User: The target is a putative phage associated protein, or possibly one domain of it: MPTITRKVNPRNQVGATPWGNSHKLQYPLRTAANGGAIDADSSAPIAIGDKVRLGRIPAGSLLADSLMVISTAFTAGVTANIGFEYIDGVDSTAAPQDDDYFAAAAVLSSAALLRKTTPTMPVTLPKDAWLIATFAGANNAKVARLDMVLSLASEGVA

The starting binder is a nanobody: QVKLEESGGGSVQTGGSLRLTCAASGRDLSIKAIGWFRQAPGKEREFVSGIKWRRGLTGYADSVKGRFTISRDNAKNTVDLQMNSLKPEDTAIYYCAAAKYFFGRLYEELVEYWGQGTQVTVSS

Where do they meet?

Model: On a patch of target strands and loops. The binder's CDR2 faces an acidic loop carrying target Asp98, Asp99 and Asp100, while its aromatic-rich CDR3 lies across target Asn81 and the stretch from Thr134 to Gly137. Numbering is sequential along each chain, not an antibody scheme.

All structures and binding effects here are computed, not measured. Each variant is compared with the parent sequence, the best design so far, and replaces it only by scoring above it.

User: What do Tyr101→Phe and Glu109→Ile do?

Model: The variant scores below the parent. In CDR3, Tyr101 rests against target Asp99 and Thr134, and Glu109 grazes target Ile48. Both mutations remove polar groups, but the variant's placement is too uncertain to show which matters.

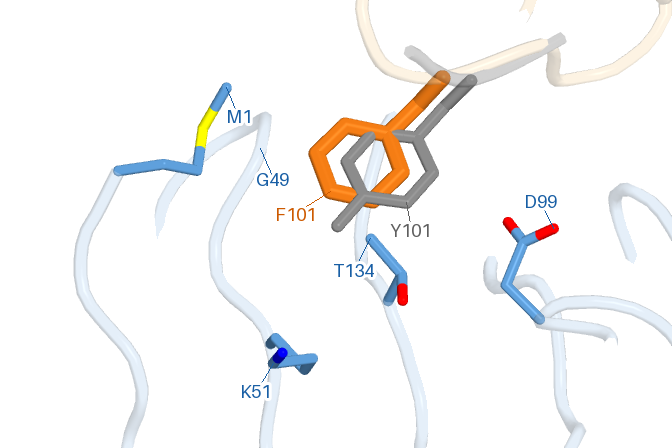
Tyr101→Phe near target Asp99 and Thr134, with the old side chain gray, the new one orange and target residues blue. In every panel, a dashed line is a polar contact in that particular model; the discussion ignores those that don't recur across predictions.

User: And Phe102→Leu with Tyr107→Phe?

Model: Predicted affinity falls sharply. The backbone of Phe102 hydrogen-bonds to target Asn81, while Tyr107 lies on target Ala136 and Gly137, hydrogen-bonding to the latter's backbone. No reliable pose emerges; losing the tyrosine hydroxyl or reshaping the loop could be responsible.

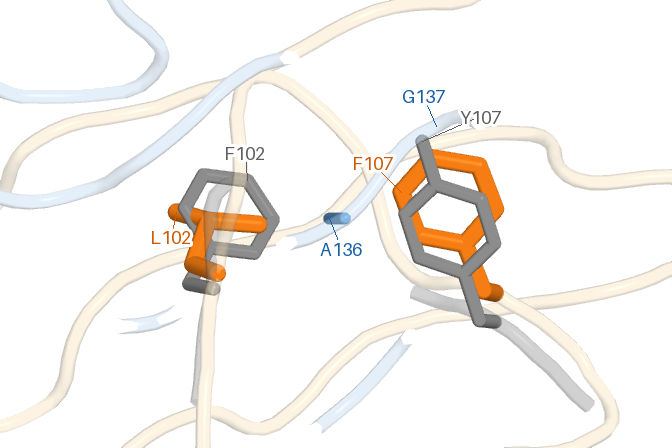
Tyr107→Phe and Phe102→Leu, with target Ala136 and Gly137.

User: What about Tyr101→Ile and Leu110→Ile?

Model: This is expected to be a much weaker binder. The parent's Leu110 sits against target Gly49. Isoleucine branches close to the backbone and may fit poorly there or in Tyr101's place, though the new contacts are unresolved.

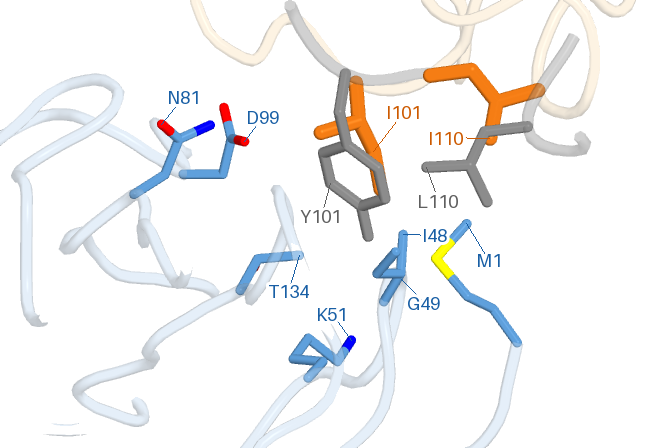
Tyr101→Ile and Leu110→Ile near target Gly49, Asp99 and Thr134.

User: How do Arg54→Leu and Tyr101→Gln fare?

Model: They are predicted to be very damaging together. Arg54, in CDR2, leans on target Pro96, and glutamine lacks the broad ring that Tyr101 lays on target Thr134. Without a dependable pose, the two effects cannot be separated.

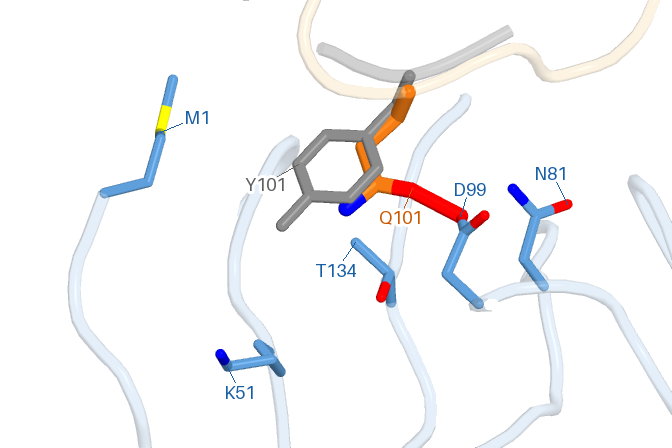
Tyr101→Gln near target Asp99 and Thr134.

User: Suppose Arg54→Lys comes with Arg55→Lys?

Model: The pair is predicted to be tolerated, scoring about level with the parent, which stays. Lys55 keeps Arg55's salt bridges to target Asp98 and Asp100 but loses its contact with target Thr120, and Lys54 only brushes target Pro96. Either positive side chain apparently suits this acidic loop.

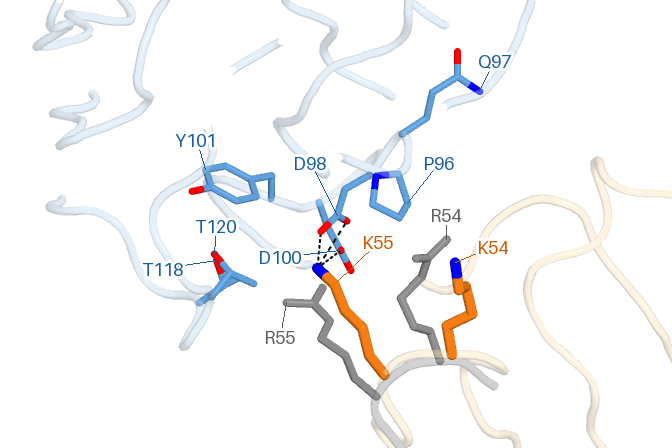
Arg55→Lys and Arg54→Lys near target Pro96, Asp98, Asp100 and Thr120.

User: What happens with Tyr101→Met and Phe103→Met?

Model: The variant is predicted to bind worse. Phe103 sits in the middle of the CDR3 patch, against target Asn81, Thr134, Phe135 and Ala136. Flexible methionines may replace flat rings poorly, although the model cannot place this variant with confidence.

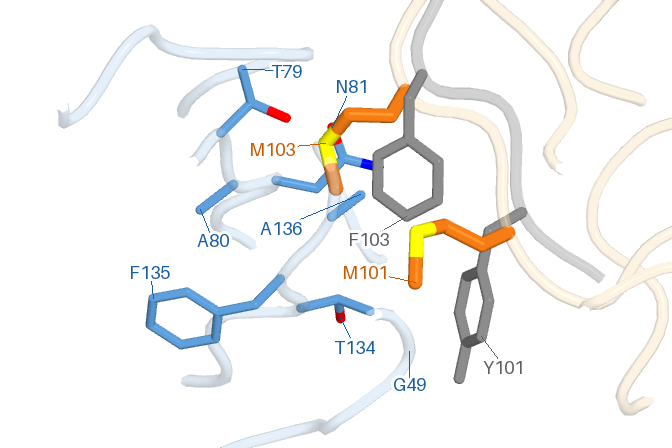
Phe103→Met and Tyr101→Met near target Asn81 and Thr134 to Ala136.

User: And Tyr101→Lys with Phe102→Arg?

Model: It scores far below the parent, with no clear binding position. Two positive chains replace the rings of the residues meeting target Asp99, Thr134 and Asn81. A nearby aspartate does not seem enough to make charge a good exchange for packing.

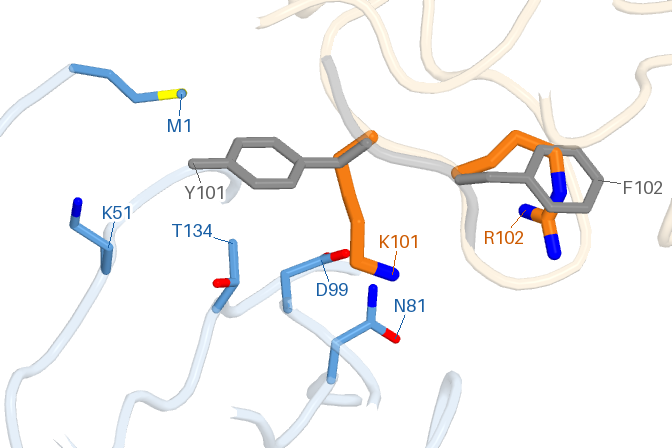
Tyr101→Lys and Phe102→Arg, laid onto the parent's pose near target Asn81, Asp99 and Thr134.

User: What of Lys52→His and Arg54→Tyr?

Model: Predicted affinity falls a long way. Lys52 forms salt bridges with target Asp98, Asp99 and Asp100, which a shorter, mostly neutral histidine is unlikely to reproduce. Tyrosine also removes a charge beside target Pro96, and the pose is too doubtful to apportion the loss.

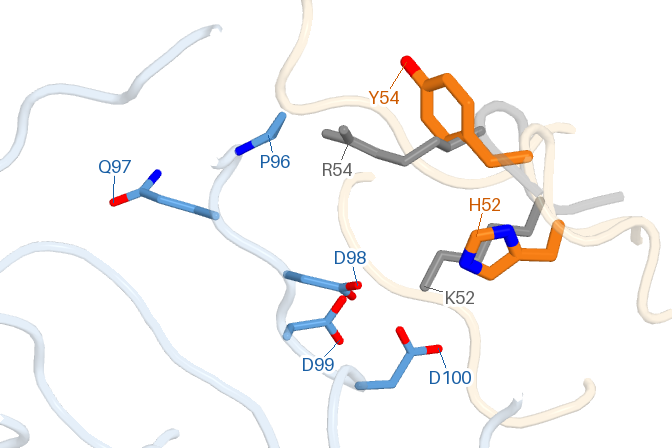
Lys52→His and Arg54→Tyr beside target Pro96 to Asp100.

User: How about Tyr101→Met with Glu109→Ile?

Model: A weaker binder is expected. As with phenylalanine, methionine fails to make up for the tyrosine when paired with Ile109. The cost could arise at target Asp99 and Thr134 or near target Ile48; the modelled complex is too unsure to tell.

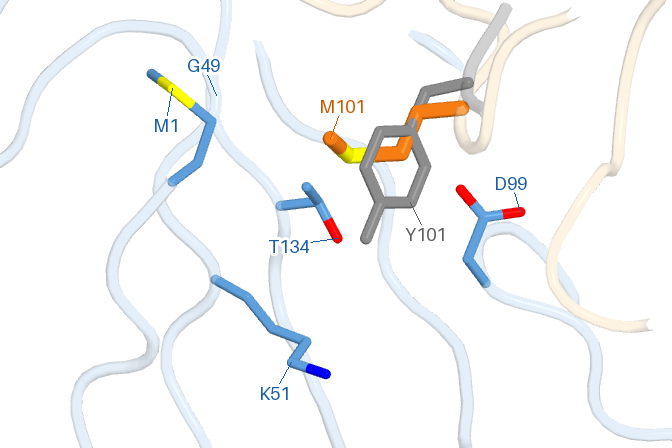
Tyr101→Met near target Asp99 and Thr134.

User: And Tyr107→Lys plus Leu110→Tyr?

Model: The combination is predicted to bind much worse, and its contacts are undetermined. Lysine removes the ring covering target Ala136 and Gly137, while tyrosine may be too bulky where leucine approaches target Gly49.

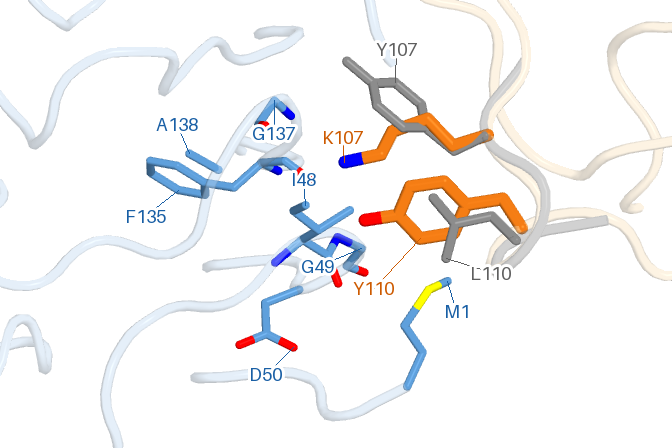
Leu110→Tyr and Tyr107→Lys, laid onto the parent's pose near target Ile48, Gly49 and Gly137.

User: What do Arg54→Tyr and Leu110→Ser give?

Model: A large fall in predicted affinity, without a trustworthy pose. Small, polar serine probably cannot cover target Gly49 as leucine does, and a rigid ring may sit awkwardly against target Pro96.

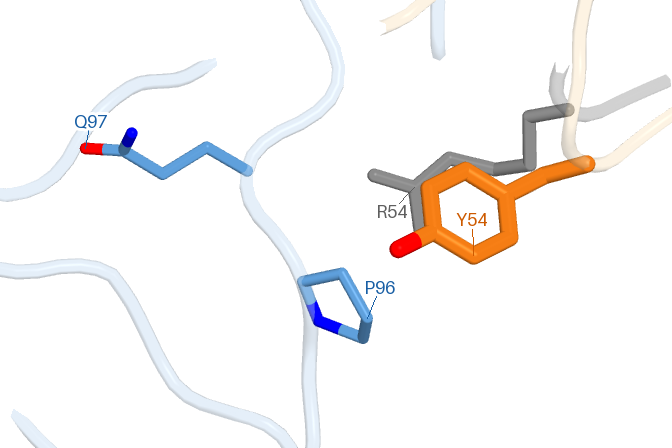
Arg54→Tyr beside target Pro96 and Gln97.

User: What about Phe103→Leu and Tyr107→Leu?

Model: This variant scores far below the parent. Both rings lie along the target stretch from Thr134 to Gly137. No firm placement is found, but leucine keeps hydrophobicity, so the drop suggests that size, flatness or the tyrosine hydroxyl matters.

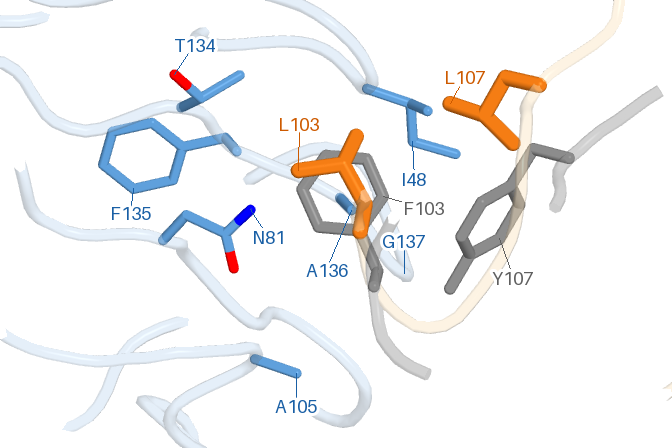
Phe103→Leu and Tyr107→Leu along target Thr134 to Gly137.

User: And Tyr101→Lys with Phe103→Asp?

Model: They are predicted to be severely damaging. Both rings touching target Thr134 become charged side chains, and covering a charge against an uncharged surface is generally costly. That remains an inference, since the pose is unsettled.

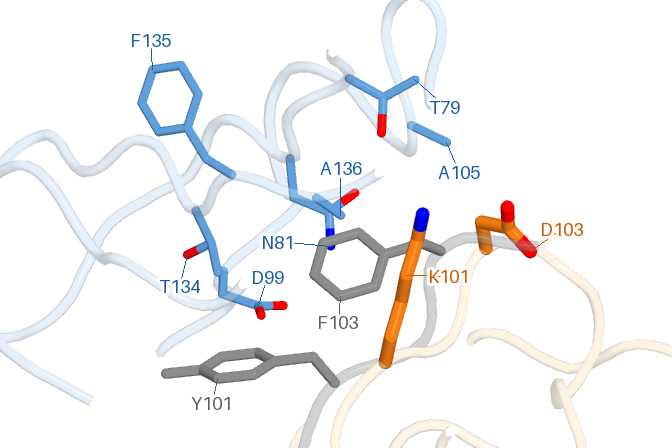
Phe103→Asp and Tyr101→Lys near target Asn81, Asp99 and Thr134.

User: How do Leu57→Arg and Gly104→Leu fare?

Model: The variant scores above the parent and replaces it. Neither original residue has a steady target contact. In CDR2, Arg57 now forms a salt bridge with target Asp100, while Arg55 loses its own to that residue. In CDR3, Leu104 settles against target Ala104 and Ala105, whose methyl groups suit a nonpolar partner. Either addition, or both, could explain the gain.

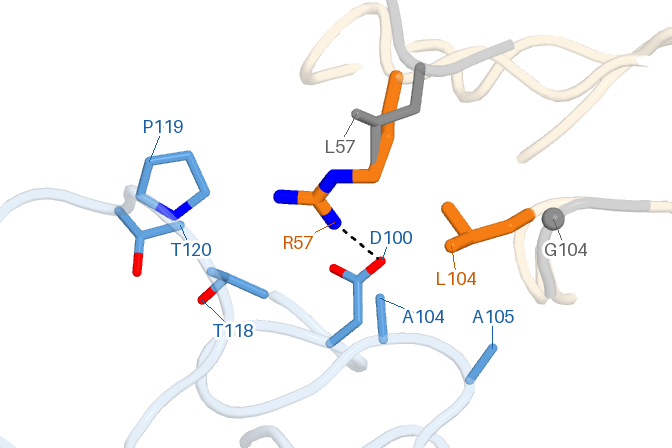
Leu57→Arg and Gly104→Leu near target Asp100, Ala104, Ala105 and Thr118.

User: What do Ile34→Met and Arg54→Leu do to that parent?

Model: Predicted affinity rises, and both mutations carry forward. Arg54, which in this parent touches target Pro96 and forms a salt bridge with target Asp91, gives way to a leucine nestled against target Pro96 and Asp98. Nonpolar contact with the proline may outweigh the lost bridge, so the earlier drop with Leu54 may owe more to Gln101. Position 34, in CDR1, has no consistent target contact either way, but an indirect contribution is possible.

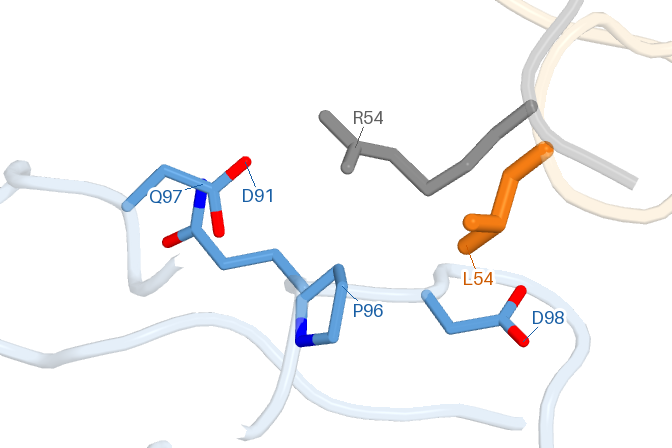
Arg54→Leu near target Asp91, Pro96 and Asp98.

User: And the reversions Met34→Ile and Arg57→Leu?

Model: The result is expected to be a far weaker binder, so Met34 and Arg57 stay. Arg57 pairs with target Asp100 and rests on target Thr118, whereas leucine only skims target Asp100 and Ala104. Arg55 regains its bridge to Asp100, apparently without compensating. Position 34 still makes no steady contact, so losing Arg57 is the likelier cause, though it is not isolated.

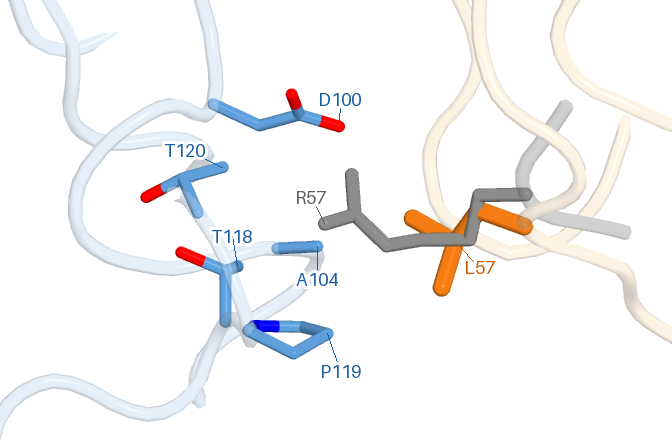
Arg57→Leu near target Asp100, Ala104 and Thr118.

User: What about Trp53→Phe and Arg55→Tyr?

Model: Together they are predicted to be advantageous, and the variant becomes the parent sequence. Arg55's salt bridge to target Asp98 and contact with target Thr120 give way to a tyrosine lightly touching target Pro96 and Asp98. Neither ring at position 53 engages the target steadily. These contacts do not explain the gain, though Lys52 and Arg57 may already supply enough positive charge.

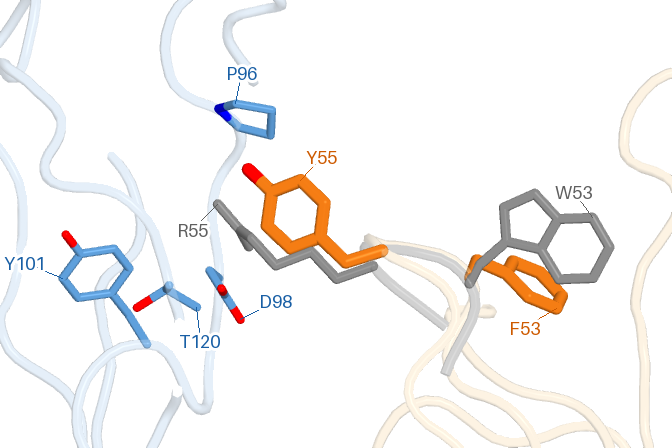
Arg55→Tyr and Trp53→Phe, with target Pro96, Asp98 and Thr120.

User: And Tyr101→Ile with Phe103→Thr?

Model: It is predicted to bind much worse, so the parent stands. Ile101 keeps the contact with target Thr134 and adds target Met1 and Gly49, while binder Leu110 loses its contact with Met1. Thr103 retains target Asn81 and Ala136 and gains Ala105, but lets go of Thr134 and Phe135. The smaller side chains touch new places, yet probably cover this surface less well than the rings.

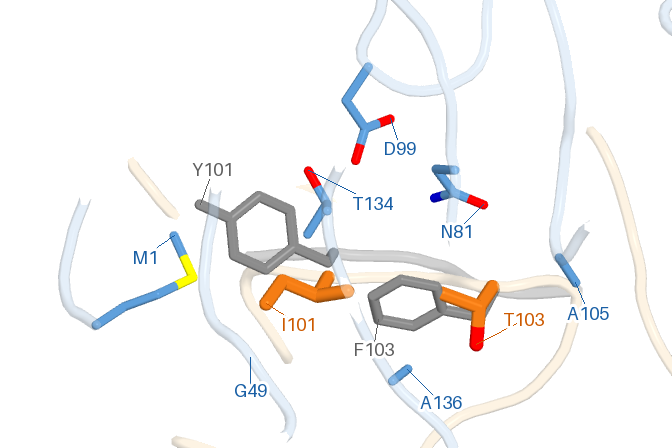
Phe103→Thr and Tyr101→Ile near target Met1, Gly49, Asn81 and Thr134.

User: Which design comes out best overall?

Model: The one carrying Ile34→Met, Trp53→Phe, Arg54→Leu, Arg55→Tyr, Leu57→Arg and Gly104→Leu. It scores far above the start, with a confidently predicted interface.

Its sequence is: QVKLEESGGGSVQTGGSLRLTCAASGRDLSIKAMGWFRQAPGKEREFVSGIKFLYGRTGYADSVKGRFTISRDNAKNTVDLQMNSLKPEDTAIYYCAAAKYFFLRLYEELVEYWGQGTQVTVSS

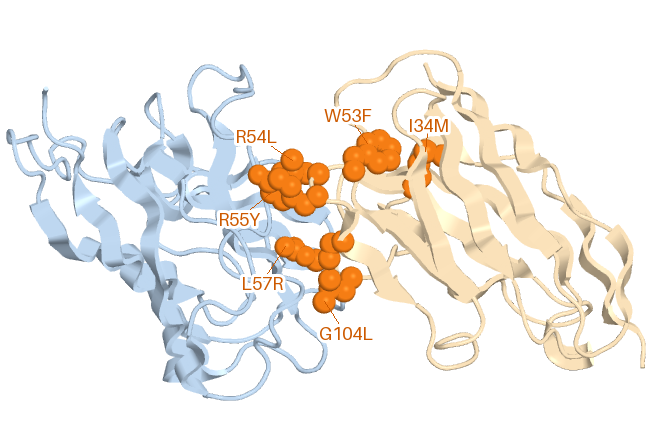
The whole final complex, target pale blue and binder pale orange, with side chains that differ from the start as orange spheres.

User: So what does this target want from a binder?

Model: The predictions favor positive charge at the acidic loop and ring-rich packing beside it, though paired mutations leave individual contributions uncertain.

In CDR2, they favor Lys52 reaching target Asp98, Asp99 and Asp100, and Arg57 pairing with Asp100. Charge is not needed throughout: the best design has Leu54 against target Pro96 and a tyrosine at 55.

In CDR3, they favor Tyr101 on target Thr134, Phe103 across target Asn81 and Thr134 to Ala136, and Tyr107 over target Ala136 and Gly137, with Phe102 offering its backbone to Asn81. Leucines suit the margins, with Leu104 on target Ala104 and Ala105, and Leu110 on target Met1, Ile48 and Gly49. Glu109 also rests on Ile48.

The changes to avoid are removing the charge at binder positions 52 or 57, replacing Leu110, and trading the CDR3 aromatics for smaller, flexible or charged side chains. Every variant containing one of these scores below its parent.